Interviewer: A loop arginine stands out at this site on the target, a DUF6314 domain-containing protein.

The target sequence is: MPELQDFEGAWRLTRRIDDRLTGQVLRLTGRAVFAPDGSAPAAGLVYDETGQLEIPGRPPAVATRRYLWRARQRGGAEEIEVLFEDGRFFHALGPGARPGARHDCAPDLYRVRYDFSAWPCWSSRWDVRGPRKNYAMESSYRPES

The starting minibinder is: MVLVISLIELLNKILDLIEENAEKLKRKARKEENGKRYAVERLDDGTKLLFIFDPDGVTVKAFSKDPDDPDILELYFPQ

This is the structural model for those sequences.
């Protein structure tokens, strides 16, 4: 797993969402930026993504998201904590090239796998299941420039 | 218990509401002095949608009844 500061900068983002309930595929092309948190730059980064979301048969949209990324120590090893933009815990990345995590949002279950084995290119895959949800979301990142 | 809708269902509901609300908003909430118009809608699952209409498009902010729902995001629909 990269250190938190290795993410700082701009990334080209591509994303594919396979919705197994509807059979539809959403695609997003855009940009993700990790920038220092103004109040605590050494301890955290702000993740901002912006992309054009292609929706089958509908006008496209510009989609945005913000998360907070923080380093933490757990069991003598550094982990990366990913928080919602208001600071509530979302999930954490443990050590290794392919860390996994889960996020329970009952009745829904969100599972993620990251892949850093081809750094500086990296990816994430979310698998989401619930009574009204069944989709996979794959995101690929590469350095801008 | 209200079940939270998926991202695709949310996107389709947002787009349907934009189509429905265009004329309604022109009648109800003519522009303020700053030129912005606002609408709020609530979905069956308790999700609140804030529509912000500018001359060049509409911004939609979703607020889930469950704040831990990561399917919620901010969208901008150009004109």
């Amino acid at each position: 797993m990269p250190e938190l500061q290795d993410f700082e900068g701009a990334w080209r983002l591509t994303r594919r969402i396979d919705d197994r309930l509807t059979g539809q595929v959403l695609r997003l092309t855009g940009r993700a930026v990790f920038a220092p948190d103004g109040s605590a730059p050494a301890a955290g980064l702000v993740y901002d993504e912006t992309g054009q979301l292609e929706i089958p048969g509908r006008p496209p949209a510009v989609a945005t998201r913000r998360y907070l990324w923080r380093a933490r120590q757990r069991g003598g090893a550094e982990e990366i904590e990913v928080l919602f933009e208001d600071g509530r815990f979302f999930h954490a990345l443990g050590p290794g090239a392919r860390p996994g995590a889960r996020h329970d949002c009952a009745p829904d279950l969100y599972r993620v796998r990251y892949d850093f084995s081809a750094w500086p290119c990296w990816s994430s895959r979310w698998d989401v299941r619930g009574p009204r949800k069944n989709y996979a979301m794959e995101s690929s990142y590469r350095p801008e420039s | 218990m209200v079940l939270v809708i998926s991202l695709i269902e949310l996107l389709n509901k947002i787009l349907d509401l934009i189509e429905e609300n265009a004329e309604k908003l022109k009648r109800k909430a003519r522009k303020e002095e700053n030129g912005k118009r606002y609408a709020v809608e609530r979905l069956d699952d308790g999700t609140k949608l804030l529509f912000i209409f500018d001359p060049d498009g509409v911004t939609v902010k979703a607020f889930s009844k469950d704040p831990d729902d990561p399917d919620i995001l901010e969208l901008y629909f150009p004109q």

How do they meet?

Designer: That arginine, target Arg58, faces the binder's first helix. Binder loops reach target Arg132, Lys133 and an aromatic patch, while a binder strand pairs with the target strand carrying Val62 and Thr64. All structures and binding changes here are computed predictions, not laboratory measurements.

Interviewer: Weaker or stronger: the binder with Leu15Phe?

Designer: Stronger, by prediction. In the first helix, leucine rests against target Ile55 and Arg58. Phenylalanine keeps both and extends to Pro59 and Ala61, so the broader ring probably covers this largely nonpolar surface better. This candidate becomes the baseline.

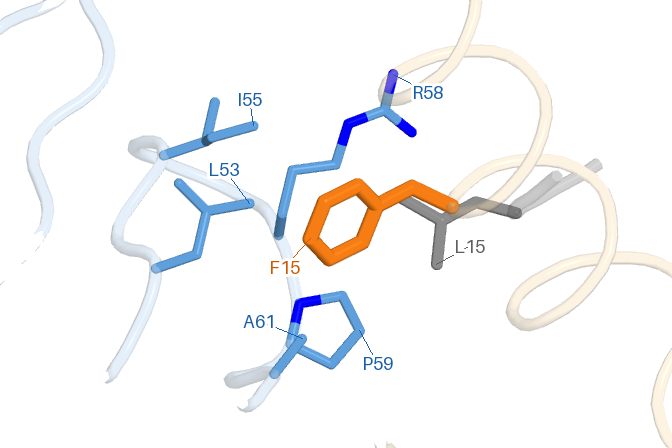
Leu15Phe beside target Ile55, Arg58, Pro59 and Ala61, with the old side chain gray, the new one orange and target residues blue. Here and below, any dashes link polar atoms that lie close in one sampled model; the description keeps to bonds found in a majority of the models.

Interviewer: Judge the Pro70Gln variant: does binding to the target drop?

Designer: Yes, predicted binding drops sharply. The loop proline nestles among target Phe84, Phe90, His103 and Tyr110, whereas glutamine finds no lasting partner. A compact, rigid ring seems to suit those aromatic faces better than a flexible polar chain. Proline stays.

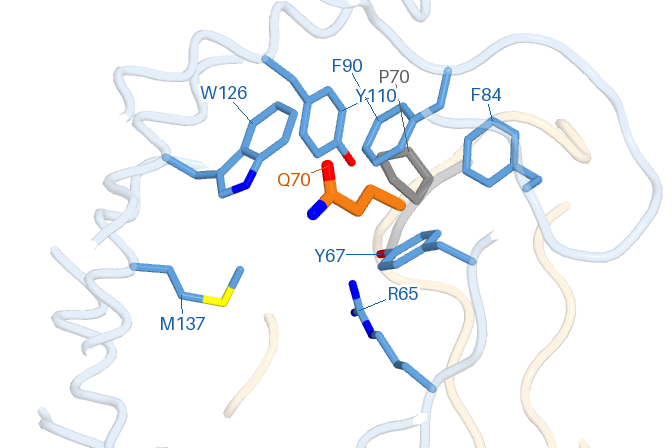
Pro70Gln with target Phe84, Phe90, Tyr110 and their neighbors.

Interviewer: Suppose someone swaps in Glu74Thr. Is that an upgrade for binding?

Designer: Yes, a predicted upgrade. Either residue pairs with target Thr64 through backbone hydrogen bonding, so that contact doesn't explain the gain. Threonine's preference for strands may steady the pairing, and elsewhere binder Asp71 settles against target Lys133. The substitution joins Leu15Phe in the baseline.

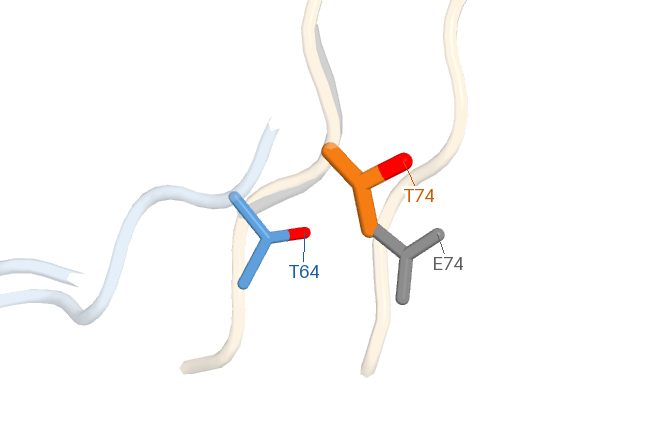
Glu74Thr opposite target Thr64.

Interviewer: Is the binder weaker or stronger with Leu7Ile?

Designer: Much weaker in the prediction. This helix leucine only grazes target Ile17 and Tyr135, and isoleucine actually sits more firmly against Tyr135. The contacts leave the loss unexplained, though a side chain branched near the backbone may fit the helix less comfortably. Leucine stays.

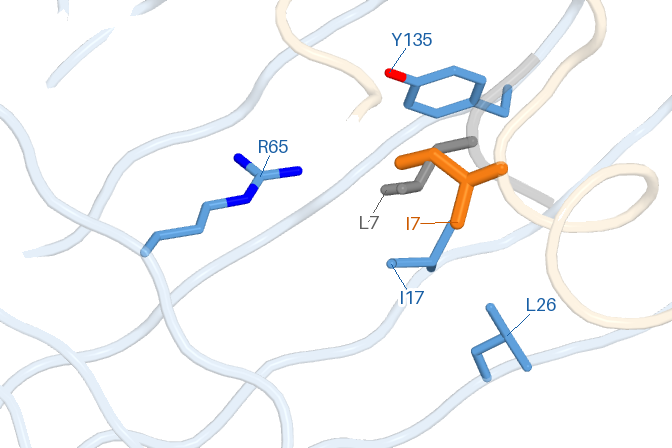
Leu7Ile among target Ile17, Leu26, Arg65 and Tyr135.

Interviewer: Take Glu19Lys: does binding drop?

Designer: Yes, it is expected to drop steeply. The helix glutamate forms a salt bridge with target Arg58 and lies against Pro59, while lysine holds neither. Trading a complementary negative charge for a positive one is the likely cost, and the baseline stands.

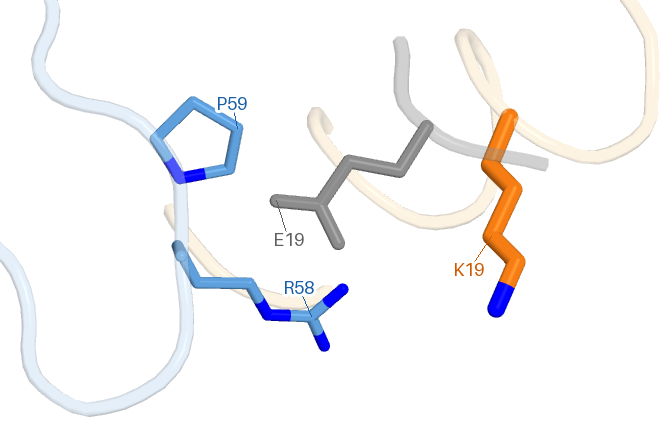
Glu19Lys near target Arg58 and Pro59.

Interviewer: Would swapping in Ile5Lys be an upgrade?

Designer: No, a large computed downgrade, so it is dropped. The loop isoleucine leans on target Arg132, but lysine merely brushes Leu21, Arg132 and Lys133. Binder Leu3 also loses target Pro131, and binder Ser6 loses target Lys133 and Tyr135, suggesting that the surrounding loop is disturbed in this candidate.

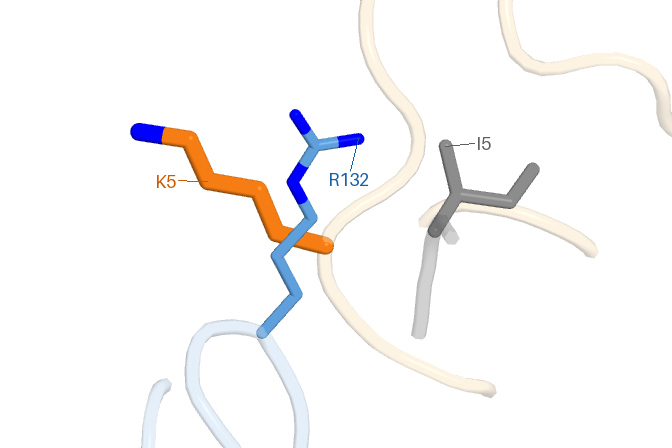
Ile5Lys by target Arg132, with the old binder overlaid on the new pose.

Interviewer: Weaker or stronger: the candidate with Val4Ile/Asp16Thr/Pro67Glu?

Designer: Far weaker, as modelled. Loop position 4 remains at the fringe of the interface. Threonine at helix position 16 gives up the salt bridge to target Arg58, and glutamate at loop position 67 loses proline's light touch on target Arg88. The missing bridge is a plausible cause, but no substitution is isolated, and none is kept.

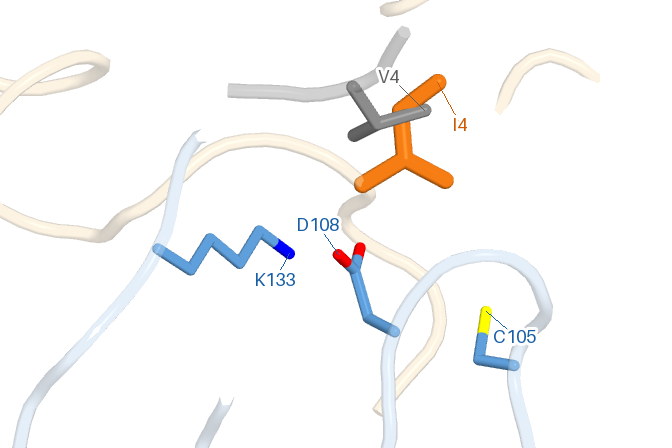
Val4Ile near target Cys105, Asp108 and Lys133.

Interviewer: Judge Phe77Trp: does binding fall?

Designer: Yes, predicted binding falls a long way. The strand phenylalanine contacts target Ala61. Tryptophan keeps that, reaches Pro59 and hydrogen bonds to its backbone, which looks favorable locally. However, binder Ile8 loses target Ile17 and Tyr135, so accommodating the bigger ring may compromise the fit elsewhere. Phenylalanine stays.

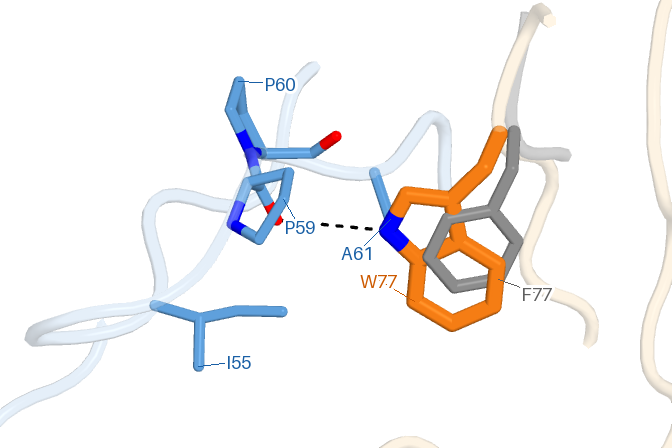
Phe77Trp alongside target Ile55, Pro59, Pro60 and Ala61.

Interviewer: Suppose Leu11Ala goes in. An upgrade?

Designer: No, the prediction is more of a wash. The helix leucine meets target Leu53, while alanine only skims Leu26, Leu53 and Ile55. Binder Phe15 and Glu19 also let go of target Pro59. Those contacts appear dispensable here, but without a gain the baseline is unchanged.

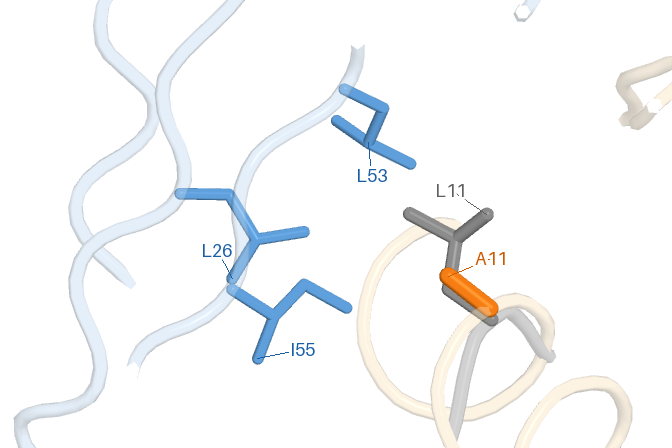
Leu11Ala facing target Leu26, Leu53 and Ile55.

Interviewer: Weaker or stronger with Glu19Arg?

Designer: Weaker, by prediction. The salt bridge to target Arg58 gives way to a positive charge close beside it. As with lysine, reversing the charge probably removes a useful attraction, although the contacts don't show why arginine costs less. Glutamate stays.

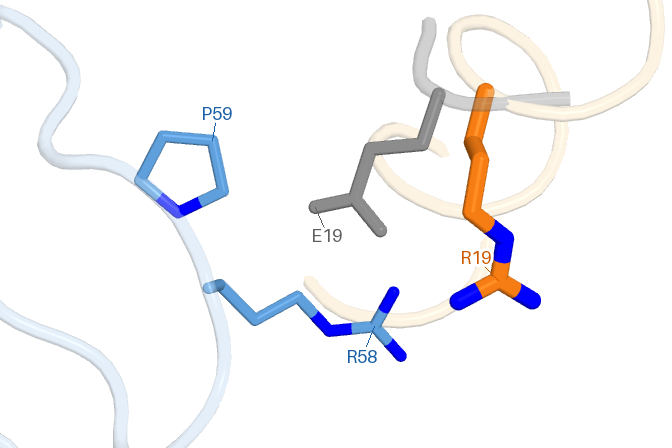
Glu19Arg next to target Arg58 and Pro59.

Interviewer: Consider the Glu9Tyr variant: does binding drop?

Designer: Yes, computed binding drops heavily. This helix glutamate makes a salt bridge with target Arg132, and tyrosine establishes no consistent contact in its place. Binder Ile8 also slips off target Ile17 and Tyr135. A neutral ring apparently cannot replace the charge, so glutamate remains.

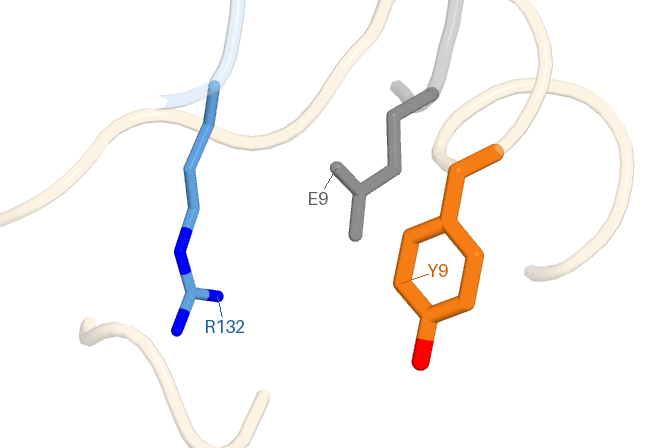
Glu9Tyr with target Arg132.

Interviewer: Suppose someone introduces Ile5Val/Ile8Met/Phe15Leu. Would that be an upgrade?

Designer: No, a major predicted downgrade. The shorter valine scarcely reaches target Arg132. Methionine at helix position 8 keeps target Asp19 and Leu26 but exchanges Ile17 and Tyr135 for Thr22, Gln24 and Pro56. Leucine at 15 retreats to target Ile55 and Arg58. Poorer nonpolar packing may be responsible, though the blame cannot be divided. The baseline stands.

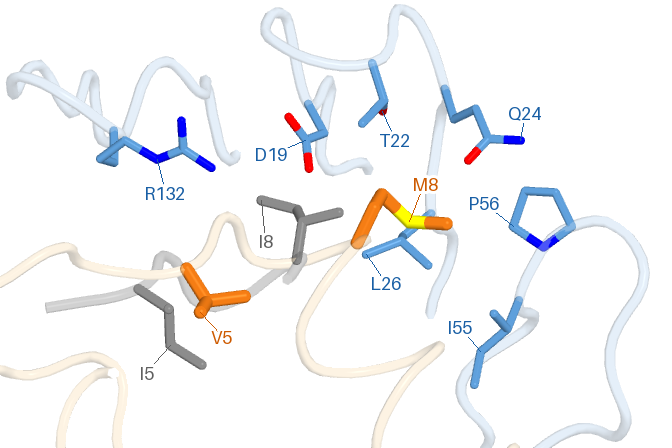
Ile5Val/Ile8Met with target residues including Asp19, Gln24, Leu26 and Arg132.

Interviewer: Weaker or stronger: the binder with Val4Leu/Leu11Ala/Ile72Thr?

Designer: Stronger, as modelled. Position 4 remains peripheral, now also skirting target Cys105 and Asp108, and alanine again loosens the contact with target Leu53. At loop position 72, a glancing contact with target Arg65 becomes a backbone hydrogen bond. Elsewhere, binder Asp44 gains a salt bridge to target Arg132, and binder Asp66 meets target Cys105. Since Leu11Ala alone is neutral, the gain probably involves the other substitutions or the combination. All three enter the baseline.

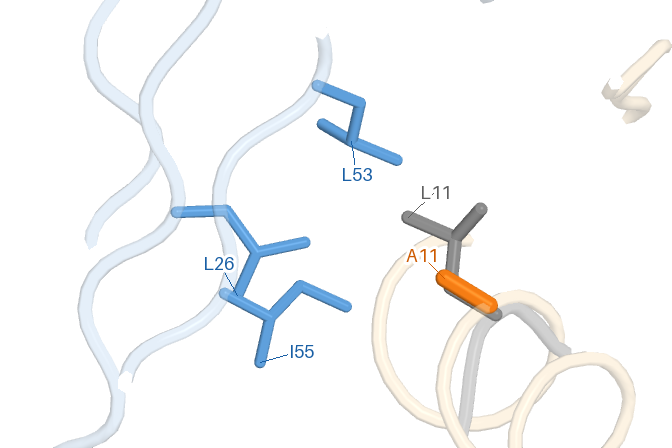
Leu11Ala amid target Leu26, Leu53 and Ile55.

Interviewer: Judge Ile5Lys on this baseline: does binding drop?

Designer: No, predicted binding holds steady. Isoleucine's contact with target Arg132 is replaced by a nearby like charge, and binder Asp44 loses its bridge there, while binder Pro70 gains a backbone hydrogen bond to target Arg65. This time binder Leu3 and Ser6 keep their contacts, which may explain why the same substitution is tolerated. It is not adopted.

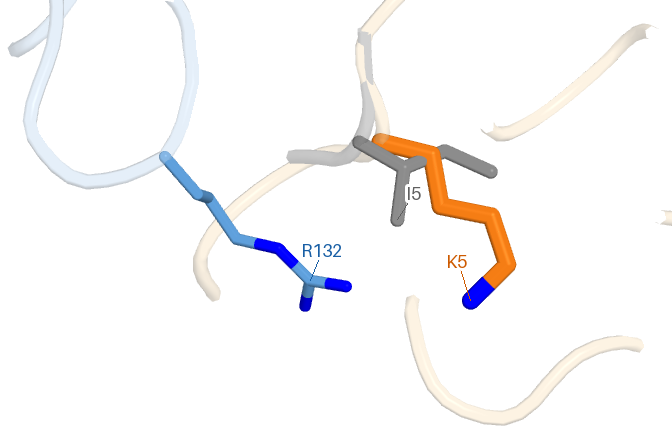
Ile5Lys beside target Arg132.

Interviewer: Would putting in Tyr76His be an upgrade?

Designer: No, a severe downgrade in the prediction. Histidine preserves the strand's backbone pairing with target Val62 but loses tyrosine's packing against it. The binder shifts position, and its Leu3 leaves target Pro131 and Arg132. The larger tyrosine ring may help set the overall orientation, and it stays.

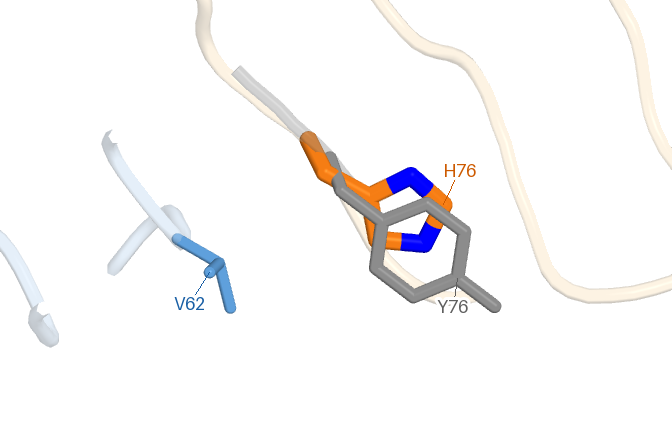
Tyr76His across from target Val62.

Interviewer: Take Asp69Ser: does binding drop?

Designer: Yes, it is expected to drop greatly. The loop aspartate hydrogen bonds to target Tyr110 and forms a salt bridge with Lys133. Serine instead bonds to target His103, which seems poor compensation for the lost charge pair. Aspartate stays.

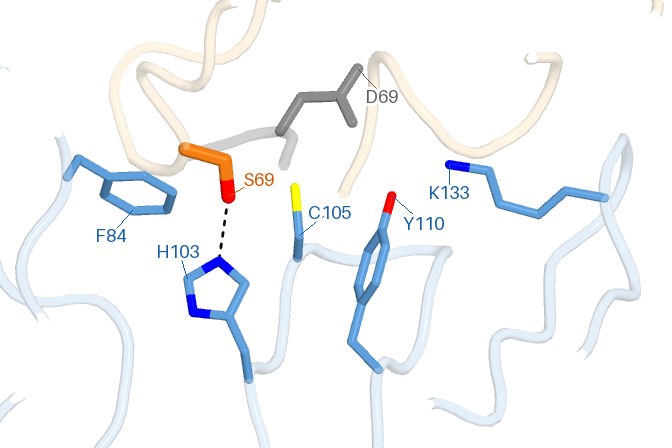
Asp69Ser with target His103, Tyr110, Lys133 and nearby residues.

Interviewer: Which candidate comes out best overall?

Designer: The one carrying Val4Leu/Leu11Ala/Leu15Phe/Ile72Thr/Glu74Thr. It is predicted to bind far better than the starting design, and its interface is modelled with confidence.

Its sequence is: MVLLISLIELANKIFDLIEENAEKLKRKARKEENGKRYAVERLDDGTKLLFIFDPDGVTVKAFSKDPDDPDTLTLYFPQ

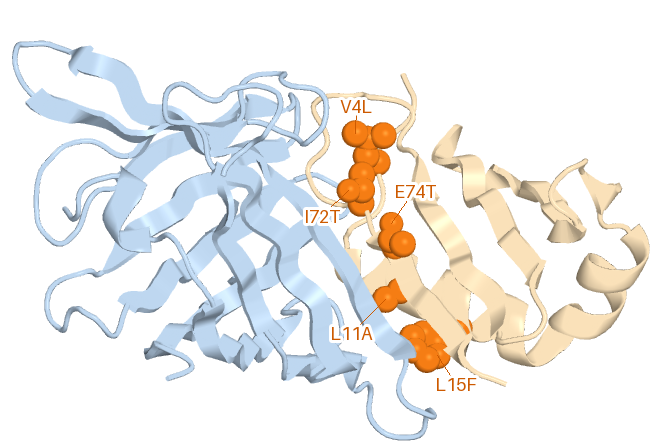
The whole final complex, with the target pale blue, the binder pale orange and side chains that differ from the start as orange spheres.

Interviewer: So what does this target want from a binder?

Designer: The predictions favor acidic side chains facing its positive charges: binder Glu9 at target Arg132, binder Glu19 at target Arg58, and binder Asp69 at target Lys133. Binder Asp16, Asp68 and Asp71 also form salt bridges, though none is tested alone.

They also favor well-fitted rings: binder Phe15 over target Ile55 and Ala61, Pro70 in the aromatic patch, and Tyr76 and Phe77 along the paired strand, where threonine suits position 74. In the helix, leucine is preferred to isoleucine at 7, while alanine suffices at 11. Binder Leu4, Ile8 and Thr72 have support only from combined changes.

What they discourage is removing or reversing the charges at binder positions 9, 19 and 69, putting a flexible polar chain at 70, shrinking the ring at 76 or enlarging it at 77. Lysine at 5 is at best neutral, so isoleucine is the safer choice there.